# Fitting an antibody to a DUF2188 protein

How can a binder cover oily side chains while accommodating the charged groups beside them? This site on a DUF2188 domain-containing protein from Devosia sets leucine and methionine among lysine, arginine and acidic residues. Burying nonpolar surface is generally favorable, but taking water away from a charge is costly unless a partner replaces it.

Target sequence: MTTQDQAFYSSENGDQWLLVGRGTEHAKVRHQPNASSGGQVRDVALKDFLSREQNTPQGVALRHLMDDEAEEPRSGRP

Starting antibody Fv: VH: QVQLVESGGGVVQPGRSLRLSCAASGFTFSNYHMHWVRQAPGKGLEWVAIIRDDGSKKYYADSVKGRFTISRDNSKNTLHLQMNSLRAEDTAIYYCAREVHFYEEGPYLGKIDVWGQGTTVTVSS VL: QSVLTQPPSVSEAPRQRVTISCSGSSSNSADLDINWYQQFPGKAPKLLIYYDDVRRSGVSDRFSGSKSGTSASLAISGLQSEDEAYYYCAAADSSGNSYVFGGGTKLTVL

Predicted complex (target, then binder):
């Protein structure tokens, strides 16, 4: 799977936020509501998302992804 | 654990050449554009050059065009700056710097987020 | 290249708030997203704020960025002696072909 197919944050309600189009001219943040909630997928420009949501749980997760992507702790083996 | 380590600085006479190197570790080097940025003693930061993540394009500040060449080897995680026809005004600390970049509809989004400790070049008679 | 203009120095008392301005020329640049750097003497610069107002992880919330038109600002509240440093605004150009730094601002905490 590519990084474009993975959420950088998932809420307890099952909503997902993804960084779509990373490495292309069309990178953006996708909010994918839990399908059972009836909400609609929304796409937002990366800069606009960060400016408005940098302190939300999903915003903090994205900032960590962008700021420290090579420094994430490695999981031990199960 | 992201780290950039410059080397190759020294004292040289005007008109001579030096080659700077930068060793990268702790990240996927080939995903990032790389820069050289310099700072003369007591002066501000001056951008010198950029090379694209895949090495496909290179751009230079006007002050160094035709004299400096930026290059990278993604198999060895290294960045280089070949500096020819050195002048006294090239005396500076030279920093290797990583850029995180994104393309969007509209302006390019980029930021230099990681710097090395720098290597000092002194051009003196 | 674009030009980013900063005051050469600013000063303020401890515990107070200071702002550092960064003015771009619209005639010499496309829309620029301003990044802010802190540099202590003898050290490499450190990214504090990017894309005008996004704080890098681990940077104190005493630091904030804002932008209006071609003018950007870095604000530092609750000033501490450890904040004495040089501060640079910077931007990638709209095509990603270059990067530009402002002239830098020396902050003194009196």
């Amino acid at each position: 799977m590519t990084t474009q197919d993975q959420a950088f944050y998932s809420s307890e309600n099952g909503d997902q936020w993804l960084l779509v189009g990373r490495g292309t001219e069309h990178a953006k943040v996708r909010h994918q509501p839990n399908a059972s909630s009836g909400g609609q997928v929304r796409d937002v420009a990366l800069k606009d998302f960060l400016s408005r949501e940098q302190n939300t749980p999903q915003g903090v997760a994205l900032r960590h992804l962008m700021d420290d992507e090579a420094e994430e702790p490695r999981s031990g083996r199960p | 654990q992201v780290q950039l380590v410059e080397s190759g600085g020294g004292v040289v006479q005007p008109g001579r050449s030096l080659r700077l190197s930068c060793a990268a570790s702790g990240f996927t080097f080939s995903n990032y554009h790389m820069h050289w940025v310099r700072q003369a003693p007591g002066k501000g930061l001056e951008w010198v050059a950029i090379i694209r993540d895949d090495g496909s394009k290179k751009y230079y500040a006007d002050s160094v065009k035709g004299r400096f060449t930026i290059s990278r080897d993604n198999s060895k995680n290294t960045l280089h700056l070949q500096m020819n026809s050195l002048r006294a005004e090239d005396t500076a600390i030279y920093y290797c710097a990583r850029e995180v970049h994104f393309y969007e509809e509209g302006p390019y989004l980029g930021k230099i987020d990681v710097w090395g400790q720098g290597t000092t070049v002194t051009v003196s008679s | 290249q674009s030009v980013l203009t900063q005051p050469p120095s600013v000063s303020e008392a401890p515990r107070q708030r200071v702002t550092i301005s960064c003015s771009g020329s619209s005639s010499n640049s496309a829309d620029l997203d301003i990044n802010w750097y802190q540099q202590f003497p003898g050290k490499a610069p450190k990214l504090l704020i990017y894309y005008d107002d996004v704080r890098r992880s681990g940077v104190s919330d005493r630091f904030s960025g804002s932008k209006s038109g071609t003018s950007a600002s870095l604000a530092i509240s609750g000033l501490q002696s450890e904040d004495e440093a040089y501060y640079y605004c910077a931007a990638a150009d709209s095509s990603g072909n270059s990067y530009v730094f402002g002239g830098g601002t020396k902050l003194t905490v009196l």

All structures and binding outcomes here are computed by a model, not measured in the lab. Binder residues are marked HC (heavy chain) or LC (light chain), and unmarked residues belong to the target. Numbering runs sequentially along each chain. Each step is made on, and compared with, the working design, meaning the best so far.

## The CDR-H3 tip and the light-chain loops

Step 1. What do HC F102K and LC R56S do together? HC Phe102 rests against target Leu19, Arg22, Leu46 and Met66, while LC Arg56 lies against Asp67.

Prediction: The variant is far less likely to bind, by the model, and is dropped. It cannot be placed reliably, so its contacts are unknown. Putting a charge into a largely oily patch or removing an arginine beside an acid could each be responsible.

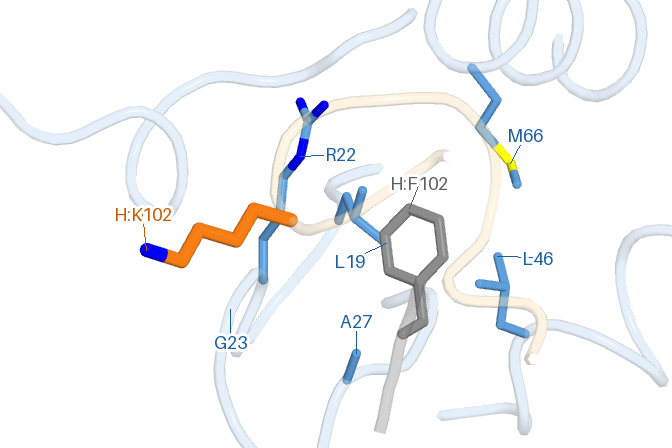
HC F102K is laid onto the earlier pose near target Leu19, Arg22, Leu46 and Met66, with the old side chain gray, the new one orange and target residues blue. Only one of the repeated predictions is pictured each time, with dashes for its possible hydrogen bonds; the description keeps to bonds found in a majority of the models.

Step 2. How does the design respond to LC D33N with LC S57V? LC Asp33 forms a salt bridge with target Lys47, and LC Ser57 hydrogen-bonds to Asp67 through side chain and backbone.

Prediction: Computed binding goes up, and both changes enter the working design. In a shifted pose, LC Asn33 hydrogen-bonds to Lys47, while LC Val57 keeps the backbone bond and touches Arg63, His64 and Asp67. The added packing may help, though this step cannot divide the credit.

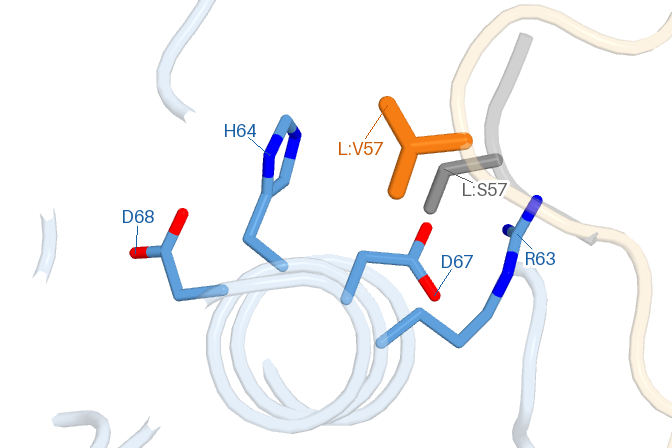
LC S57V is shown with target Arg63, His64, Asp67 and Asp68.

Step 3. What follows from HC F102L and HC Y103K? In the current pose, HC Phe102 contacts target Met66, and HC Tyr103 only grazes Gly23 and Thr24.

Prediction: Predicted binding is essentially unchanged, so the working design stays. The pose moves, bringing HC Leu102 against Leu46 and HC Lys103 against Glu25, while LC Tyr51 leaves Met66. Gains and losses may cancel.

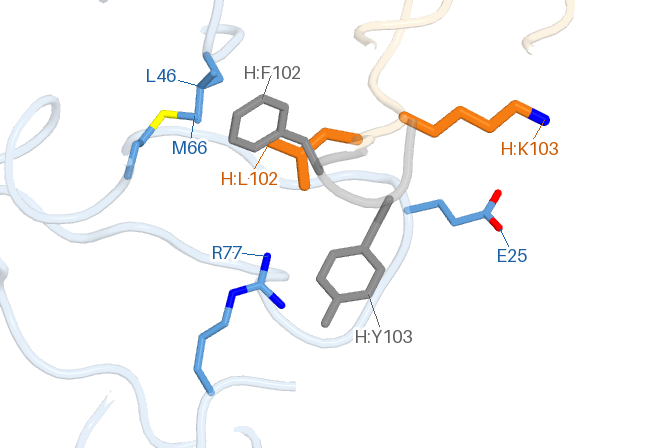
HC F102L and HC Y103K appear near target Glu25, Leu46 and Met66, with the old binder laid onto the new pose.

Step 4. What is the effect of LC D53Q? LC Asp53 touches and hydrogen-bonds to target Ser51, and its backbone bonds to Gln54.

Prediction: Computed binding holds about level, and the change is left out. LC Gln53 makes the same contacts, suggesting that a neutral hydrogen-bonding group serves here as well as an acid.

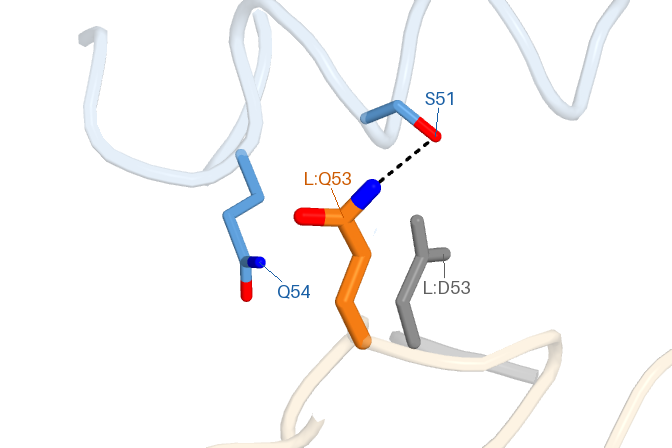
LC D53Q is shown beside target Ser51 and Gln54.

Step 5. What happens when HC E104Q and LC N33E move a negative charge between chains? HC Glu104 sits against target Thr24, and LC Asn33 hydrogen-bonds to Lys47.

Prediction: The variant is about as likely to bind, by the model, and is not kept. The pose shifts, LC Glu33 forms a salt bridge with Lys47, and HC Gln104 only skims the target. The bridge brings no net benefit, perhaps because other contacts, including a bond from LC Arg55 to target Asn55, are lost.

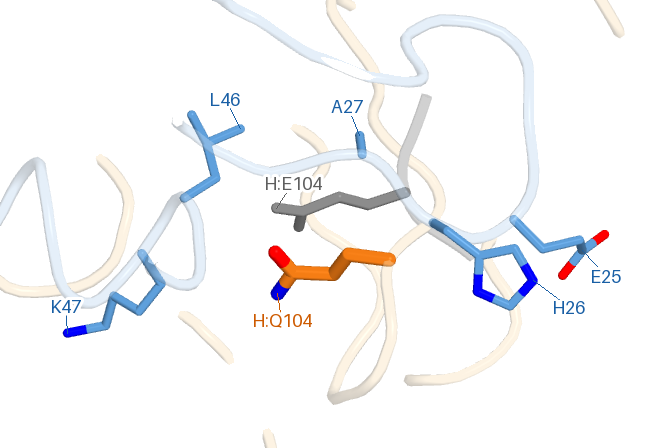
HC E104Q appears near target Glu25, His26, Ala27, Leu46 and Lys47, with the old binder laid onto the new pose.

Step 6. How do HC F102R and HC Y103T fare? HC Phe102 leans on target Met66, with HC Tyr103 just reaching Gly23 and Thr24.

Prediction: There is little difference in predicted binding, and the working design stands. In another shifted pose, HC Arg102 bonds to the Leu65 backbone and forms a salt bridge with Asp68, while HC Thr103 brushes Gly23. A positive charge seems tolerable at HC position 102 when it finds polar partners.

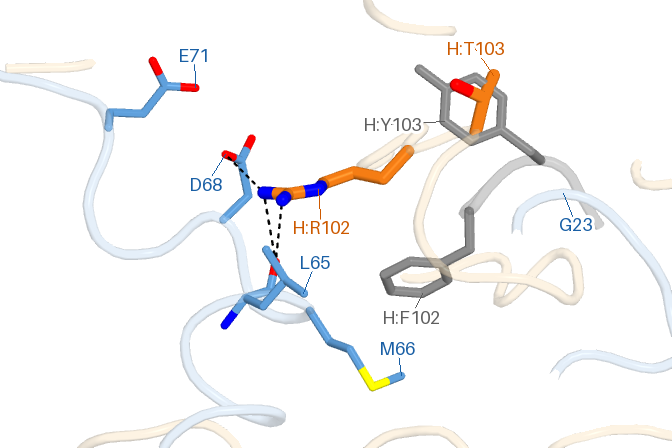
HC F102R and HC Y103T are shown with target Gly23, Leu65, Met66 and Asp68.

## Around target Lys47 and Met66

Step 7. What does removing a hydroxyl with LC Y51F do? LC Tyr51, in CDR-L2, lies against target Leu50 and Met66.

Prediction: Predicted binding is improved, and the change is carried forward. LC Phe51 stays on Met66, while HC Leu109 gains contact with Leu46 and LC Val54 with Gln54. A plain ring probably suits these nonpolar neighbors because it has no hydroxyl to strip of water.

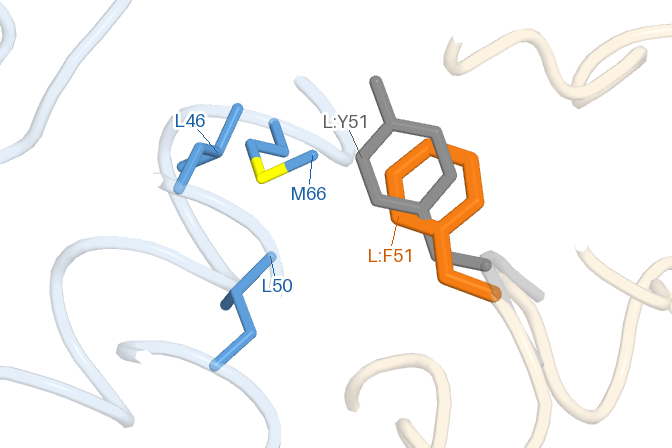
LC Y51F is shown among target Leu46, Leu50 and Met66.

Step 8. What comes of LC N33D, which restores the starting residue in CDR-L1? LC Asn33 touches target Lys47 and hydrogen-bonds to it.

Prediction: Computed binding goes down, so LC Asn33 stays. The salt bridge with Lys47 returns, but the pose shifts and HC Phe102 loses Arg22, Ala27 and Leu46. The charge pair and new heavy-chain contacts near the target's tail apparently do not repay that loss.

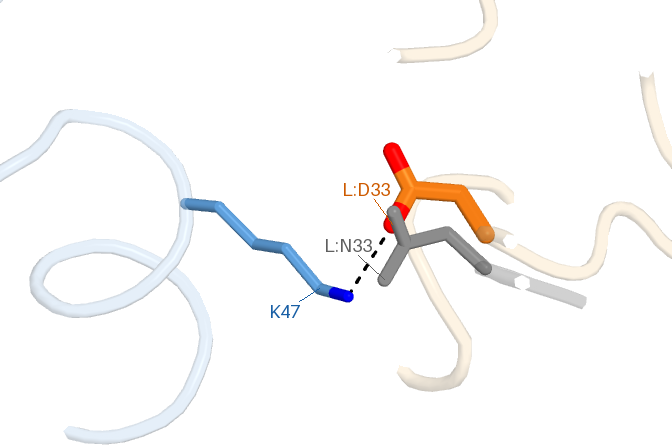
LC N33D is shown next to target Lys47.

Step 9. How does a flexible chain compare with a ring in LC F51M? LC Phe51 rests on target Met66.

Prediction: By the model, this variant is less likely to bind, and it is set aside. LC Met51 contacts Leu46, Lys47 and Leu50 instead of Met66. HC Phe102 and HC Tyr103 lose their hold on Ala27, and HC Leu109 leaves Lys47. A rigid ring may better support the neighboring heavy-chain loop.

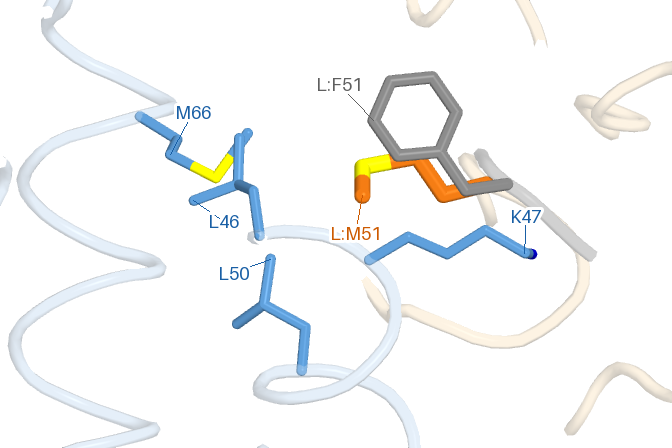
LC F51M is shown with target Leu46, Lys47, Leu50 and Met66.

## The flanks of CDR-H3 and CDR-L2

Step 10. What does HC P107G do? HC Pro107 lies in CDR-H3 and makes no consistent contact with the target.

Prediction: Computed binding goes up, and HC Gly107 joins the working design. It has no lasting contact either, so contacts do not explain the result. Glycine may let the loop adopt backbone angles that proline forbids.

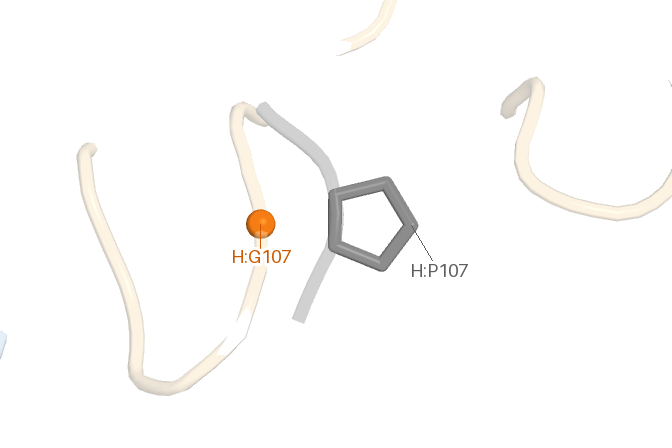
HC P107G is shown with no target residue close enough to draw.

Step 11. What results from HC V100I with HC L109I? HC Val100 grazes target Arg22 and Met66, while HC Leu109 presses against Leu46 and Lys47.

Prediction: Predicted binding is reduced, and neither change is kept. HC Ile100 only brushes Met66, HC Ile109 scarcely reaches Leu46, and HC Glu104 loses its bond to the Lys47 backbone. Isoleucine branches nearer the backbone than leucine and may fit HC position 109 poorly, although that change is not tested alone.

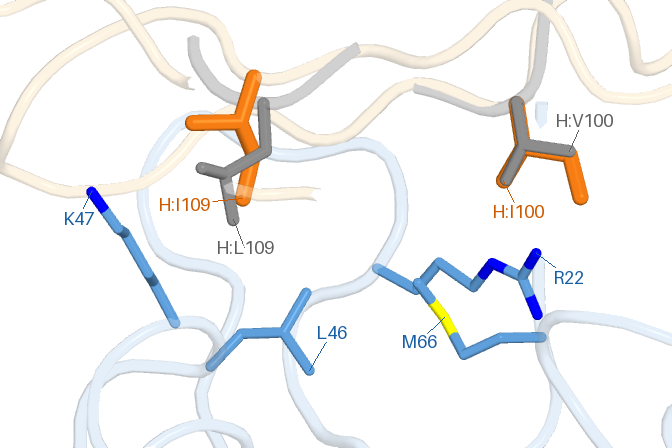
HC V100I and HC L109I appear with target Arg22, Leu46, Lys47 and Met66.

Step 12. How do LC V54Y and LC V57S affect the interface? LC Val54 sits among target Leu50, Gln54 and Arg63, and LC Val57 meets Arg63, His64 and Asp67.

Prediction: Computed binding falls sharply, and both valines stay. The model finds no dependable arrangement for the complex. Since the starting design accommodates LC Ser57, crowding by the tyrosine is a plausible cause, but the pair leaves this unproven.

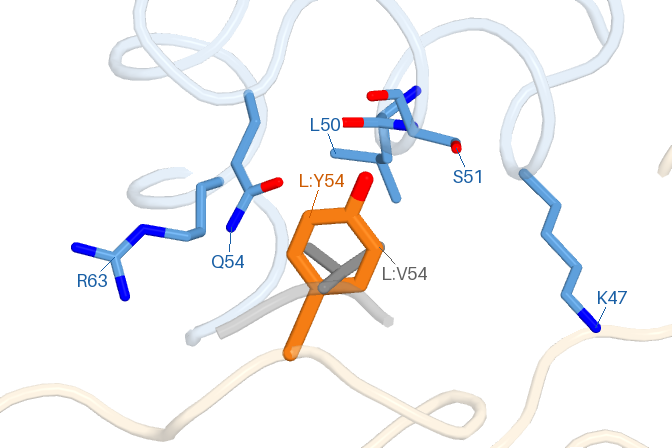
LC V54Y is shown with target Lys47, Leu50, Ser51, Gln54 and Arg63.

Step 13. What happens with HC E105D and LC Y50F? HC Glu105 just reaches target Glu25, and the framework residue LC Tyr50 lightly touches Leu50, Arg63, Met66 and Asp67.

Prediction: The design becomes more likely to bind, by the model, and both changes are adopted. LC Phe50 settles against Met66, while HC Asp105 only skims Glu25 and His26. Better nonpolar contact with the methionine is a reasonable explanation, though the shorter acid may also contribute.

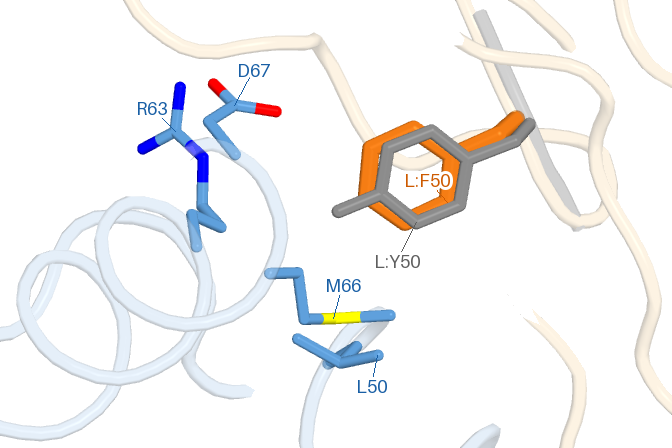
LC Y50F is shown near target Leu50, Arg63, Met66 and Asp67.

Step 14. What do two leucines, HC R98L and LC V57L, bring? HC Arg98 now only grazes target Met66 and Asp67, and LC Val57 lies against Arg63 and His64.

Prediction: The pair reduces predicted binding and is discarded. HC Leu98 has no regular target contact, while LC Leu57 keeps the valine's partners and adds a backbone bond to Asp67. These contacts do not clearly explain the decline. Losing a positive charge near the target's acidic stretch might matter.

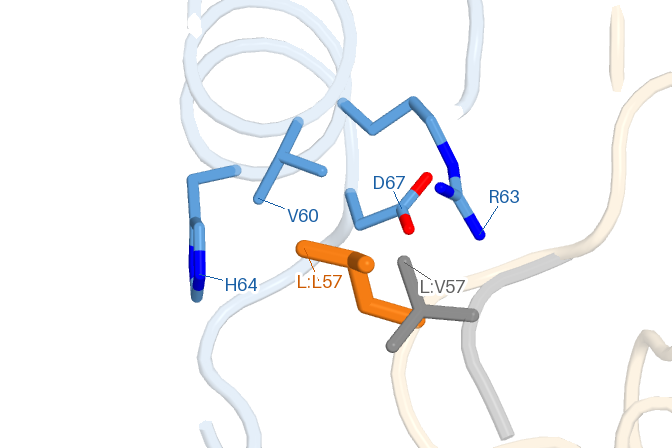
LC V57L is shown with target Val60, Arg63, His64 and Asp67.

Step 15. How does HC K111Y compare? HC Lys111 lies along target Met66.

Prediction: Computed binding stays about the same, and the lysine is retained. HC Tyr111 also contacts Met66, but LC Phe51 trades Met66 for Lys47. The new ring may simply redistribute the packing.

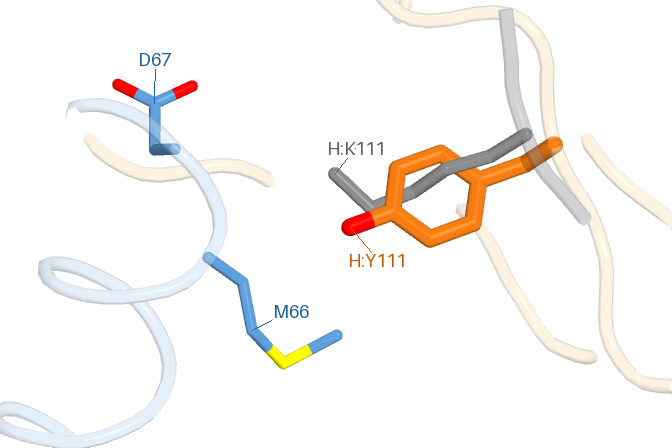
HC K111Y is shown beside target Met66 and Asp67.

## CDR-H1 and the charged contacts

Step 16. What follows from HC F27G with LC D52F? HC Phe27 has no persistent target contact, whereas LC Asp52 forms a salt bridge with Lys47.

Prediction: The variant is less likely to bind, by the model, and the working design stands. LC Phe52 finds no stable partner, LC Asn33 loses its packing against Lys47, and HC Gly27 brushes Asp68 and Ala70. The missing salt bridge is a likely cost, but removing the heavy-chain ring could also loosen CDR-H1.

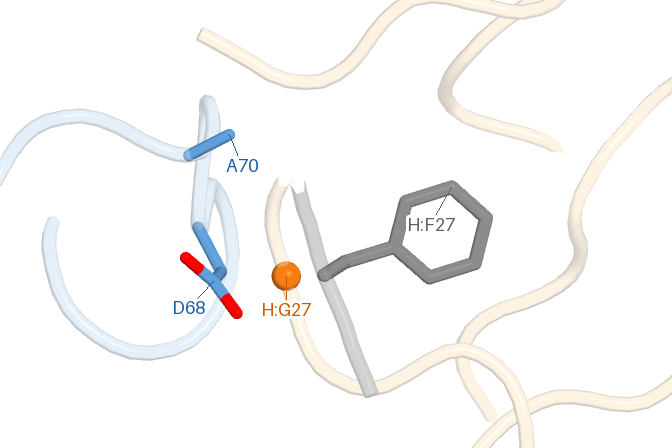
HC F27G is shown near target Asp68 and Ala70.

Step 17. What is the effect of HC Y32I? HC Tyr32 touches target Glu69 and hydrogen-bonds to it.

Prediction: Predicted binding is roughly unchanged, and the change is not adopted. HC Ile32 makes no consistent contact, while HC Arg98 gains one with Ala70. The bond to Glu69 may be worth little because water can replace it.

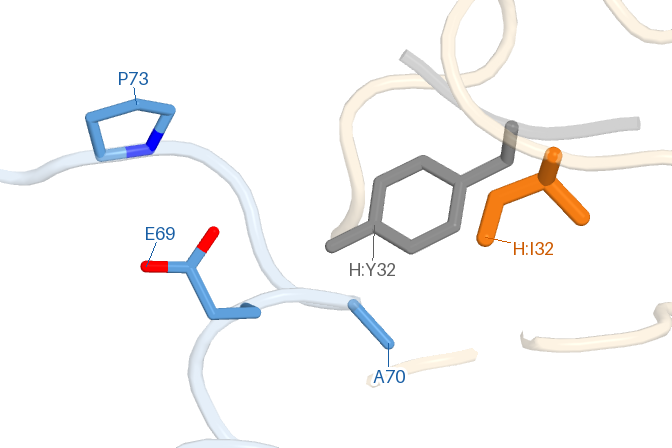
HC Y32I is shown with target Glu69, Ala70 and Pro73.

## The whole interface

The best design overall is the working design from step 13, carrying HC E105D and P107G with LC D33N, Y50F, Y51F and S57V. By the model, it is far more likely to bind than the start, and its interface is predicted with confidence.

Final sequence: VH: QVQLVESGGGVVQPGRSLRLSCAASGFTFSNYHMHWVRQAPGKGLEWVAIIRDDGSKKYYADSVKGRFTISRDNSKNTLHLQMNSLRAEDTAIYYCAREVHFYEDGGYLGKIDVWGQGTTVTVSS VL: QSVLTQPPSVSEAPRQRVTISCSGSSSNSADLNINWYQQFPGKAPKLLIFFDDVRRVGVSDRFSGSKSGTSASLAISGLQSEDEAYYYCAAADSSGNSYVFGGGTKLTVL

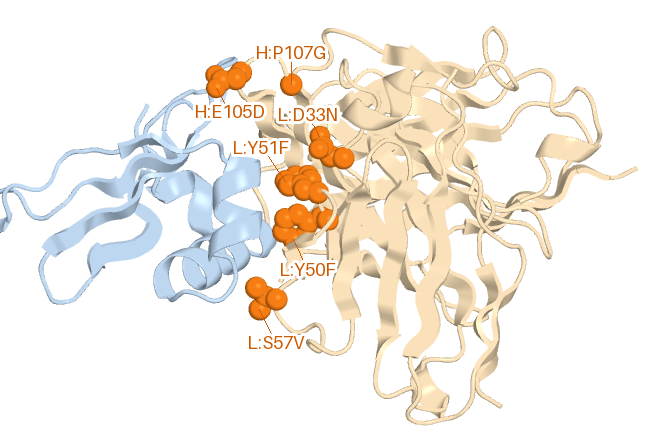
The final complex shows the target in pale blue and the binder in pale orange, with side chains that differ from the start as orange spheres.

The predictions favor nonpolar cover for target Leu46, Leu50 and Met66, supplied by HC Phe102, HC Leu109, LC Phe50 and LC Phe51. The clearest preference is at LC position 51, where phenylalanine outperforms both tyrosine and methionine. HC position 102 is less strict, accepting leucine or arginine in paired changes. Compact LC Val54 and LC Val57 extend the packing around Arg63, and glycine is favored over proline at HC position 107.

Around target Lys47, the favored arrangement combines a salt bridge from LC Asp52, a neutral hydrogen bond from LC Asn33, and bonds from HC Glu104 to the target backbone. LC Arg56 pairs with Asp67, while LC position 53 accepts either an acid or an amide beside Ser51.

The predictions argue directly against LC Asp33 and LC Met51. With less certainty, because the changes come in pairs, they also discourage bulk at LC position 54, lysine at HC position 102, isoleucine at HC position 109, and removing the charge of LC Asp52, LC Arg56 or HC Arg98.